Reworking a minibinder against a toxin-activating acyltransferase

An aspartate at the end of a helix stands out on the target, a bacterial toxin-activating lysine-acyltransferase. It borders a site where aromatic side chains mingle with polar groups, and the starting design, an 80-residue minibinder, meets that site with three helices. Every structure and binding effect described here comes from a computer model, not from measurement.

Target sequence: MIDKLPTKEKFQLIGEITTLMMNSSIHKHFRICDITNIIIPALRLNQFRIYRSDNTPVGFVSWAYFSDEIEKKYTDGSMLLKLEDWTSGDNLFFIDFIAPFGHAKKITQDLKNNIFPNREMAKALRFKQVGKLQKVASYYGKNVLRTQTLLDNQETISVLPEWH

Starting binder sequence: SSGLTPEEKEHLKEYREMAKELIEIAEELLKEDMPEDDREHLEKILSRLKKIKKNPQLDNSSQLQQLMQGVQLQMAKRAQ

A model of the two together, with the target as the first chain:
Amino acid sequence: MIDKLPTKEKFQLIGEITTLMMNSSIHKHFRICDITNIIIPALRLNQFRIYRSDNTPVGFVSWAYFSDEIEKKYTDGSMLLKLEDWTSGDNLFFIDFIAPFGHAKKITQDLKNNIFPNREMAKALRFKQVGKLQKVASYYGKNVLRTQTLLDNQETISVLPEWH
Amino acid sequence: SSGLTPEEKEHLKEYREMAKELIEIAEELLKEDMPEDDREHLEKILSRLKKIKKNPQLDNSSQLQQLMQGVQLQMAKRAQ
């Protein structure tokens, strides 16, 4: 257990990710064990990206490659992921997308253009928004307004996530 | 409640509203024809959303995110 302690860089990443989580009404209430079960596996697999503005974390994204079976069980709430599940198949699936300060569109563009330019990522992020689902996505972003005010002095922040 | 902060009460209200909206979407989708496996997936999601709506808890946050993604997945399949 001791020989699995995070490196200095991993400590910095965990601190940045938890800072982002504290500013999300959903992720704020994740348990500490969710760091072990959801965040750490992505870091170990290098299936993540952190986004910063002037040394301040503004976004975190992680992804898995699911089999059809794992995708189904994860999305109906039947299972907790194990490390091997993150590479169980070919379905690109975003596990966490934490952008509490309004950077979701810029992050989606980076994923689409620079990280997954020739992959099914566009399909995974192109879920159509219908009015009711768009309204639900808006609830995810409500707590970003207070922190978004702090960032508006540095960046233009707006709009719904495009991955719908 | 005397045990919850105003912020926590607001978040529970948000969870209830999210569950309510997701339930409405899931019930509308279930009116369409779909493969049996997709129907079973969506019905399981719906059952869990109804439990959250009835008695939302702060530790529902991770599950609520997963169930929302399940509804989004089914919406995408019906649009194809």

Swaps are always made in the binder, and the residues they touch belong to the target. That aspartate is target D76.

Mutant 1. The swaps are E17Q, I45L, L58F and Q66E, at positions resting on target Y139, D76, H29 and Y74, respectively. Predicted affinity after these swaps stands far below that of the starting design. No reliable pose emerges. Q66E may bring unwelcome negative charge near target D76, but its effect cannot be separated from the others.

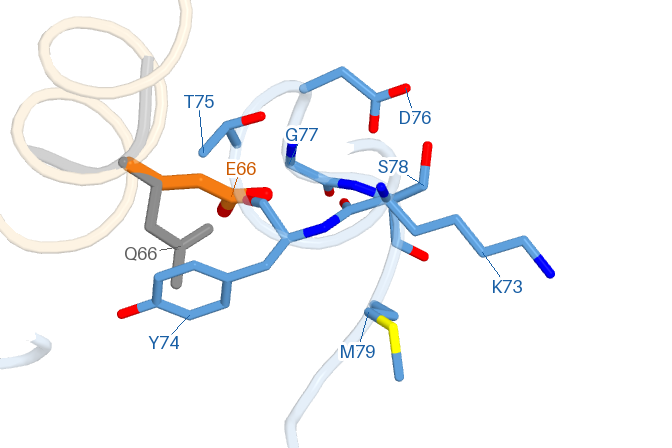
Q66E overlaid on the earlier pose near target Y74, T75 and D76, with the old side chain gray, the new one orange and target residues blue. Throughout, dashed lines are the polar contacts of just the one model drawn; the text follows the consensus of the predictions, so the two can differ.

Mutant 2. M18F and L22A alter helix 1 where it lies on target Y139, Y140 and V136, while S62A and Q72T alter helix 3 at target F30 and L133. Judged against the starting design, the set confers greatly diminished predicted binding. The binder shifts: A62 keeps F30, but F18 only grazes S25, T72 grazes V136 and A22 loses touch. Helix 1 probably loses its hydrophobic seat.

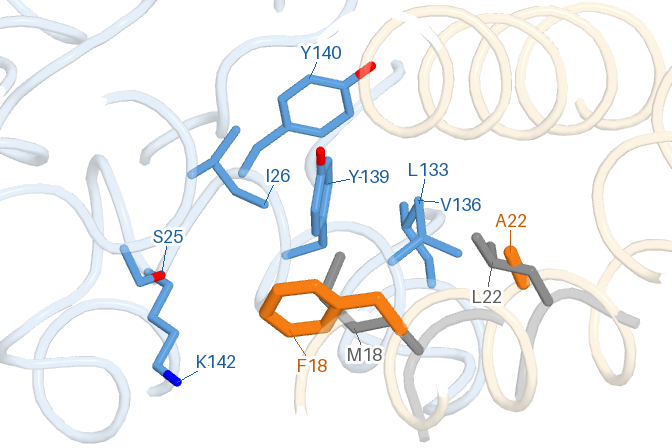
M18F and L22A with target S25, V136, Y139 and Y140.

Mutant 3. This mutant combines I25A, Q65H and Q69N. Binder I25 touches target K132, Q65 hydrogen-bonds to H27 and the I95 backbone, and Q69 lies on F93 while bonding to the F94 backbone. In the modelled complex, the combination is affinity-enhancing, and it becomes the best design so far. The pose shifts and A25 loses contact. H65 keeps the I95 bond, packs against H27 and F30, and bonds to D96, while N69 bonds to Y74 and the I95 backbone. Compact polar groups seem to suit this mix of rings and hydrogen-bond partners.

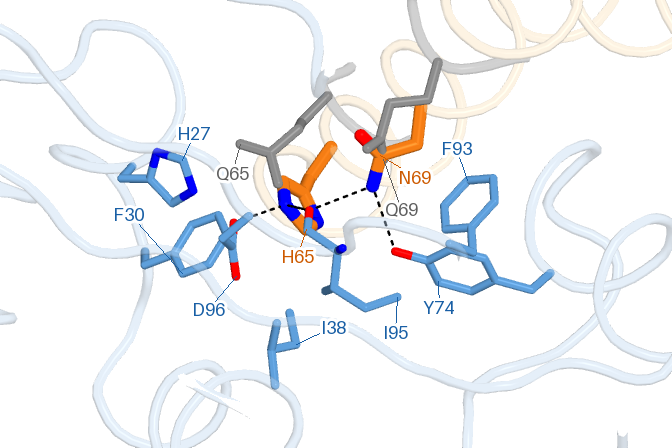
Q65H and Q69N with target H27, F30, Y74, I95 and D96.

Mutant 4. Next come K44R, L64D, G70M and A79H. Binder K44 pairs with target D76 and bonds to S78, L64 and G70 brush I26 and T75, and A79 has no lasting partner. Computed affinity stands far below that of the best design so far, and the model finds no convincing complex. An aspartate beside nonpolar I26, or a methionine where glycine left room, could be responsible.

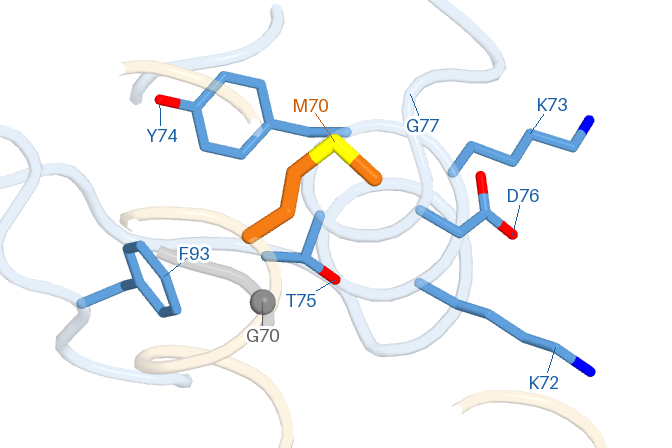
G70M overlaid on the earlier pose near target Y74, T75 and D76.

Mutant 5. H41E, S61G, Q66V and N69M replace hydrogen-bonding residues: binder H41 bonds to target T75, S61 to D34 and the H29 backbone, Q66 to the M79 backbone, and N69 to Y74 and the I95 backbone. Judged against the best design so far, they confer much weaker predicted binding. The pose becomes uncertain. Valine and methionine cannot make those side-chain bonds, and E41 may repel target D76.

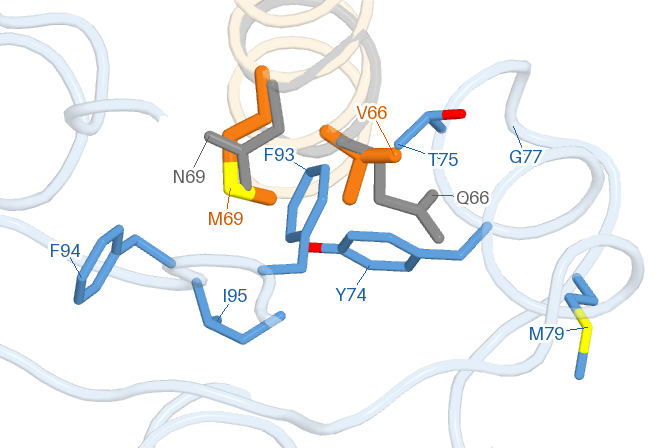
N69M and Q66V overlaid on the earlier pose near target Y74, M79 and I95.

Mutant 6. The swaps are E14A, E21D, H65M and Q80S. Binder E14 engages target K28 and H29, H65 sits by F30 and bonds to D96, E21 is free, and Q80 skims E120. For the modelled complex, this variant is about affinity-neutral and is not kept. A14 gives up the K28 salt bridge, but D21 forms one with K135. M65 trades hydrogen bonds for packing on F30, I38, I95 and D96. Gains and losses plausibly cancel.

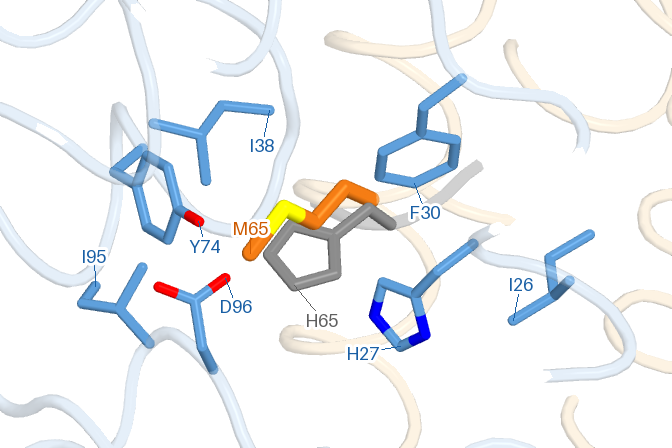
H65M with target F30, I38, I95 and D96.

Mutant 7. Y15S removes a ring lying on target H29, while H65W, Q72W and A79W add larger ones. Binder H65 nestles by target F30 and D96, Q72 touches A124 and V136, and A79 is unengaged. Predicted affinity falls far below that of the best design so far. The binder has no dependable placement, perhaps because three tryptophans crowd helix 3 off the surface.

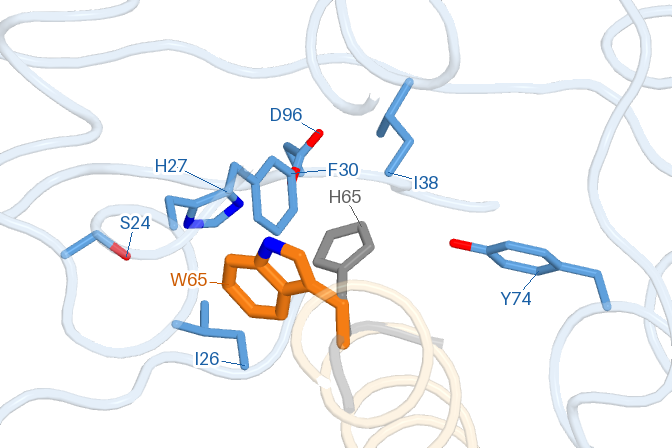
H65W overlaid on the earlier pose near target H27, F30 and D96.

Mutant 8. Y15N, M18W, H41D and Q72F span all three helices. The old residues touch target H29, the S25–I26 pair, the T75–D76 pair, and A124 with V136, respectively. Against the best design so far, they confer sharply diminished binding in the model. No trustworthy pose results. An acid again faces target D76, and the rings at binder positions 18 and 72 may not fit.

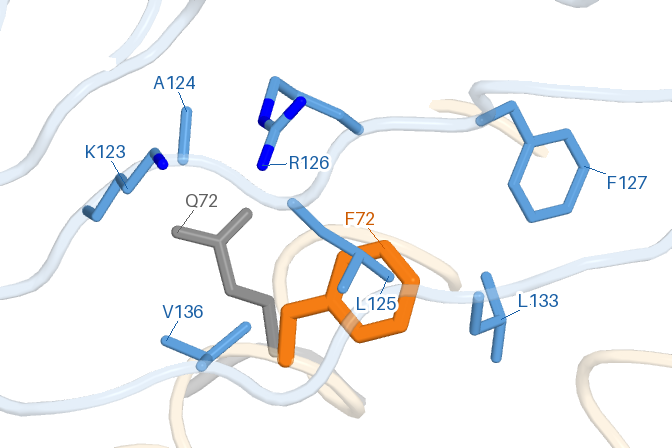
Q72F overlaid on the earlier pose near target A124, L133 and V136.

Mutant 9. Here the swaps are E17Q, M68Q and M75A. Binder E17 is free, M68 rests on target I26, and M75 grazes V136. The variant is predicted to be roughly affinity-neutral, so the best design so far stays. Q17 remains free, Q68 loosens from I26, and A75 settles against L125 and V136. These positions appear tolerant, which suggests E17Q was not the main problem in mutant 1.

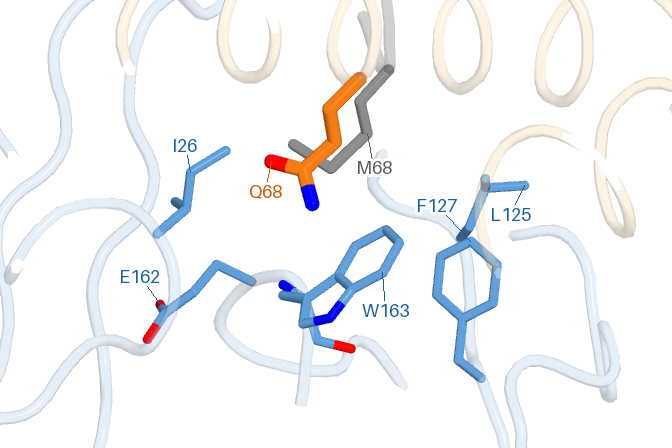
M68Q with target I26, L125 and F127.

Mutant 10. This mutant carries A25F, H41N, L67I and M68K. Binder A25 has no steady partner, H41 bonds to target T75, L67 lies against D76, and M68 against I26. Expected affinity stands far below that of the best design so far. With no credible pose, the cause is open: asparagine may not match the histidine's packing, and lysine brings charge beside a nonpolar residue.

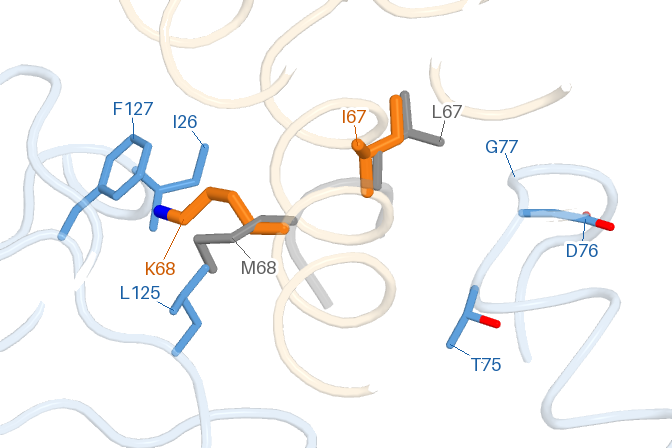
M68K and L67I overlaid on the earlier pose near target I26 and D76.

Mutant 11. L64Y, L73M and A76L all fall in helix 3. Binder L64 brushes target I26, L73 lies on E71 and F93, and A76 is free. Judged against the best design so far, they confer greatly diminished predicted binding. Yet Y64 packs against I26, M73 adds T75 to its partners, and L76 stays free. Binder R48 loses its links to target D76 and S78, but its salt bridge also vanished in mutant 9, so the contacts explain little.

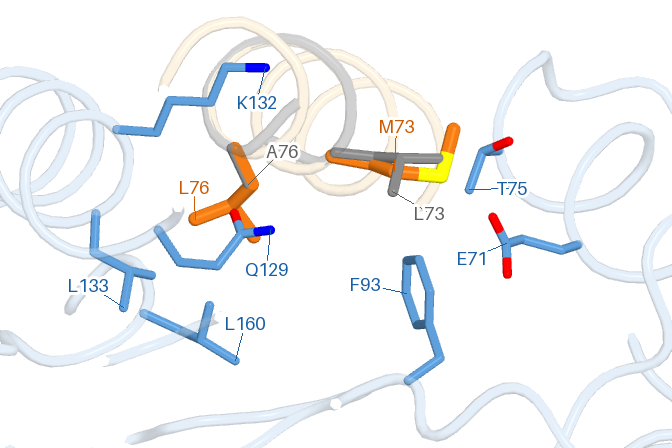
L73M and A76L near target E71, F93 and L133, with the old binder overlaid on the new pose.

Mutant 12. The swaps are K44I, S61K and L67P. Binder K44 and L67 both meet target D76, the lysine through a salt bridge, and S61 tucks against H29, F30 and D34. In the model, this variant is strongly affinity-reducing and has no settled pose. Isoleucine cannot pair with the aspartate, lysine may be too long for position 61, and proline probably disrupts helix 3.

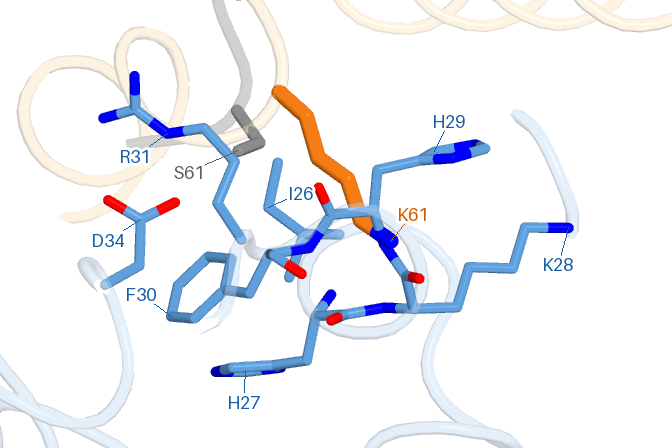
S61K overlaid on the earlier pose near target H29, F30 and D34.

Mutant 13. H11T, S61A, S62V and Q72A come together. Binder H11 and S61 both bond to target H29, S61 also to D34, S62 skims R31, D34 and I38, and Q72 touches A124 and V136. Predicted affinity stands above that of the best design so far, and all four swaps carry forward. In a shifted pose, T11 rests on H29, A61 on H29 and F30, V62 on F30, D34 and I38, and A72 on L133. Snug nonpolar packing seems to outweigh the lost hydrogen bonds, though no swap can be credited alone.

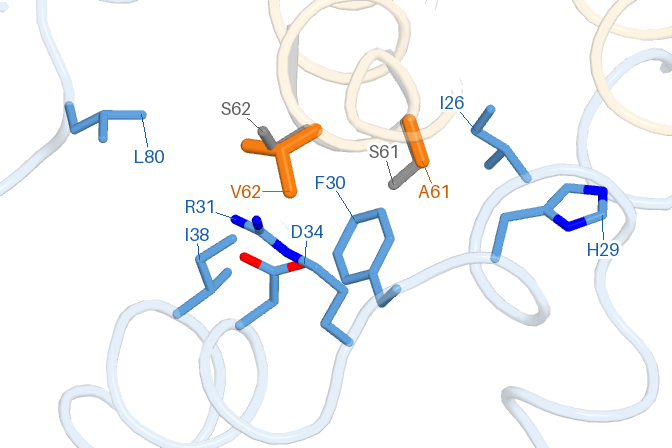
S61A and S62V with target H29, F30, D34 and I38.

Mutant 14. The next set is E21L, H65N, N69Q and A72M. Binder E21 grazes target Y139, H65 bonds to D96, N69 to Y74, both also to the I95 backbone, and A72 touches L133. Judged against the best design so far, it confers diminished computed binding. The pose moves, L21 is unengaged and M72 keeps L133. N65 only brushes its neighbors, and Q69 bonds to the F94 and I95 backbone but misses Y74. Side-chain size and reach probably matter here as much as polarity.

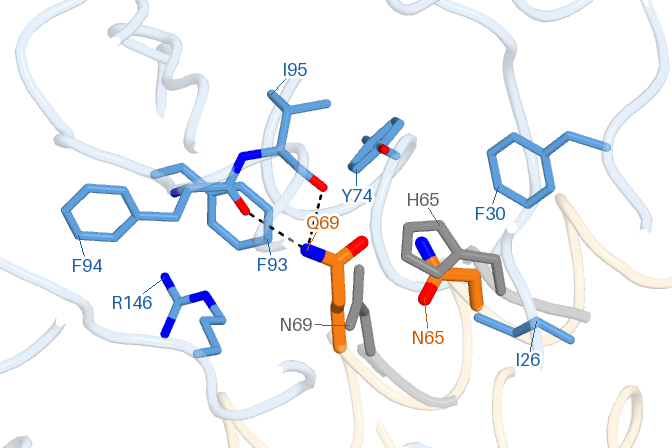
N69Q and H65N with target F30, Y74, F94 and I95.

Mutant 15. E21Q, K44Y, G70Y and A79I follow. Binder E21 and G70 lightly touch target Y139 and T75, K44 links to D76 and S78, and A79 rests on Q129. The variant is predicted to be strongly affinity-reducing. Q21 and I79 make only glancing contacts, Y44 meets D76 without a salt bridge, and Y70 presses on T75. The tyrosines may push the binder aside, since the pose shifts and binder H41 and H65 lose their bonds to target T75 and D96.

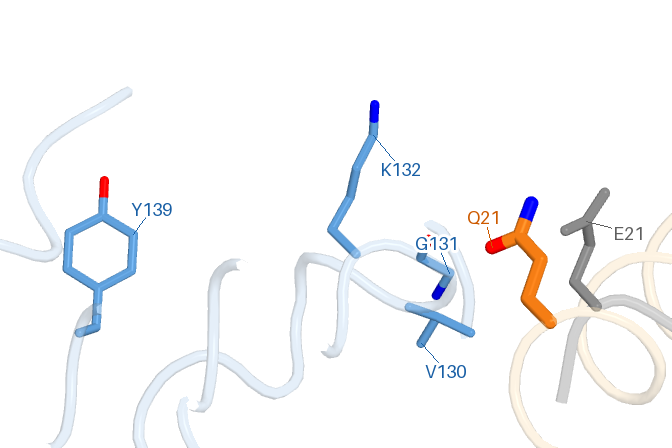
E21Q with target K132 and Y139.

Mutant 16. The swaps are R48F, D59E and A79E. Binder R48 bonds to the target's G77 backbone, D59 is free, and A79 lies on Q129. Modelled affinity stands below that of the best design so far. In the altered pose, F48 packs against D76, E59 grazes R31, and E79 pairs with K123. That new salt bridge apparently cannot repay the lost bonds to target G77, S78 and D96.

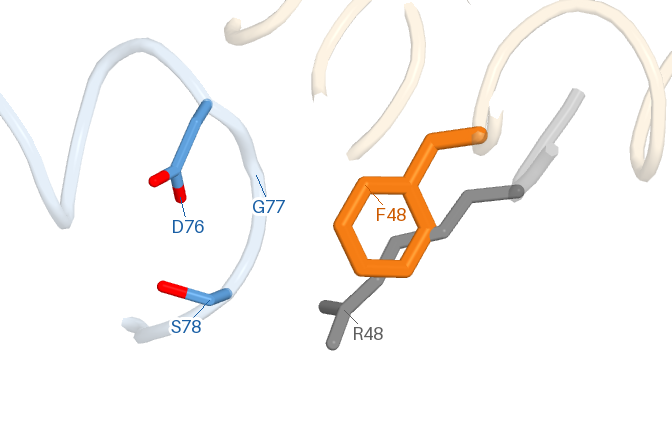
R48F with target D76, G77 and S78.

The best design overall is mutant 13, which carries H11T, I25A, S61A, S62V, Q65H, Q69N and Q72A. It is predicted to bind far better than the starting design, with a confidently modelled interface.

Final binder sequence: SSGLTPEEKETLKEYREMAKELIEAAEELLKEDMPEDDREHLEKILSRLKKIKKNPQLDNAVQLHQLMNGVALQMAKRAQ

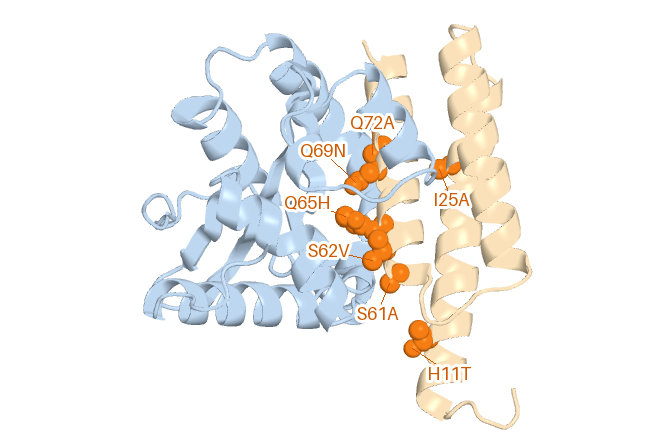
The final complex, with the target pale blue, the binder pale orange and side chains that differ from the start as orange spheres.

What does this target want? Because swaps came in groups, each preference is an inference. Around target H29, F30 and I38, the predictions favor compact nonpolar residues, alanine at binder position 61 and valine at 62. Nearby, binder E14, Y15 and M18 supply a salt bridge to target K28 and packing on H29 and I26. Toward target Y74, I95 and D96, they favor histidine at 65, though methionine may serve, and asparagine at 69, with binder Q66 bonding to the target backbone. From target T75 to S78, they favor the hydrogen-bond donors H41, K44 and R48, including a positive charge for the aspartate. Binder positions 70 and 72 do best kept small.

The predictions disfavor acids facing target D76, bulky rings at binder positions 18, 65, 70 and 72, proline within helix 3, and nonpolar replacements for the donors in helix 2.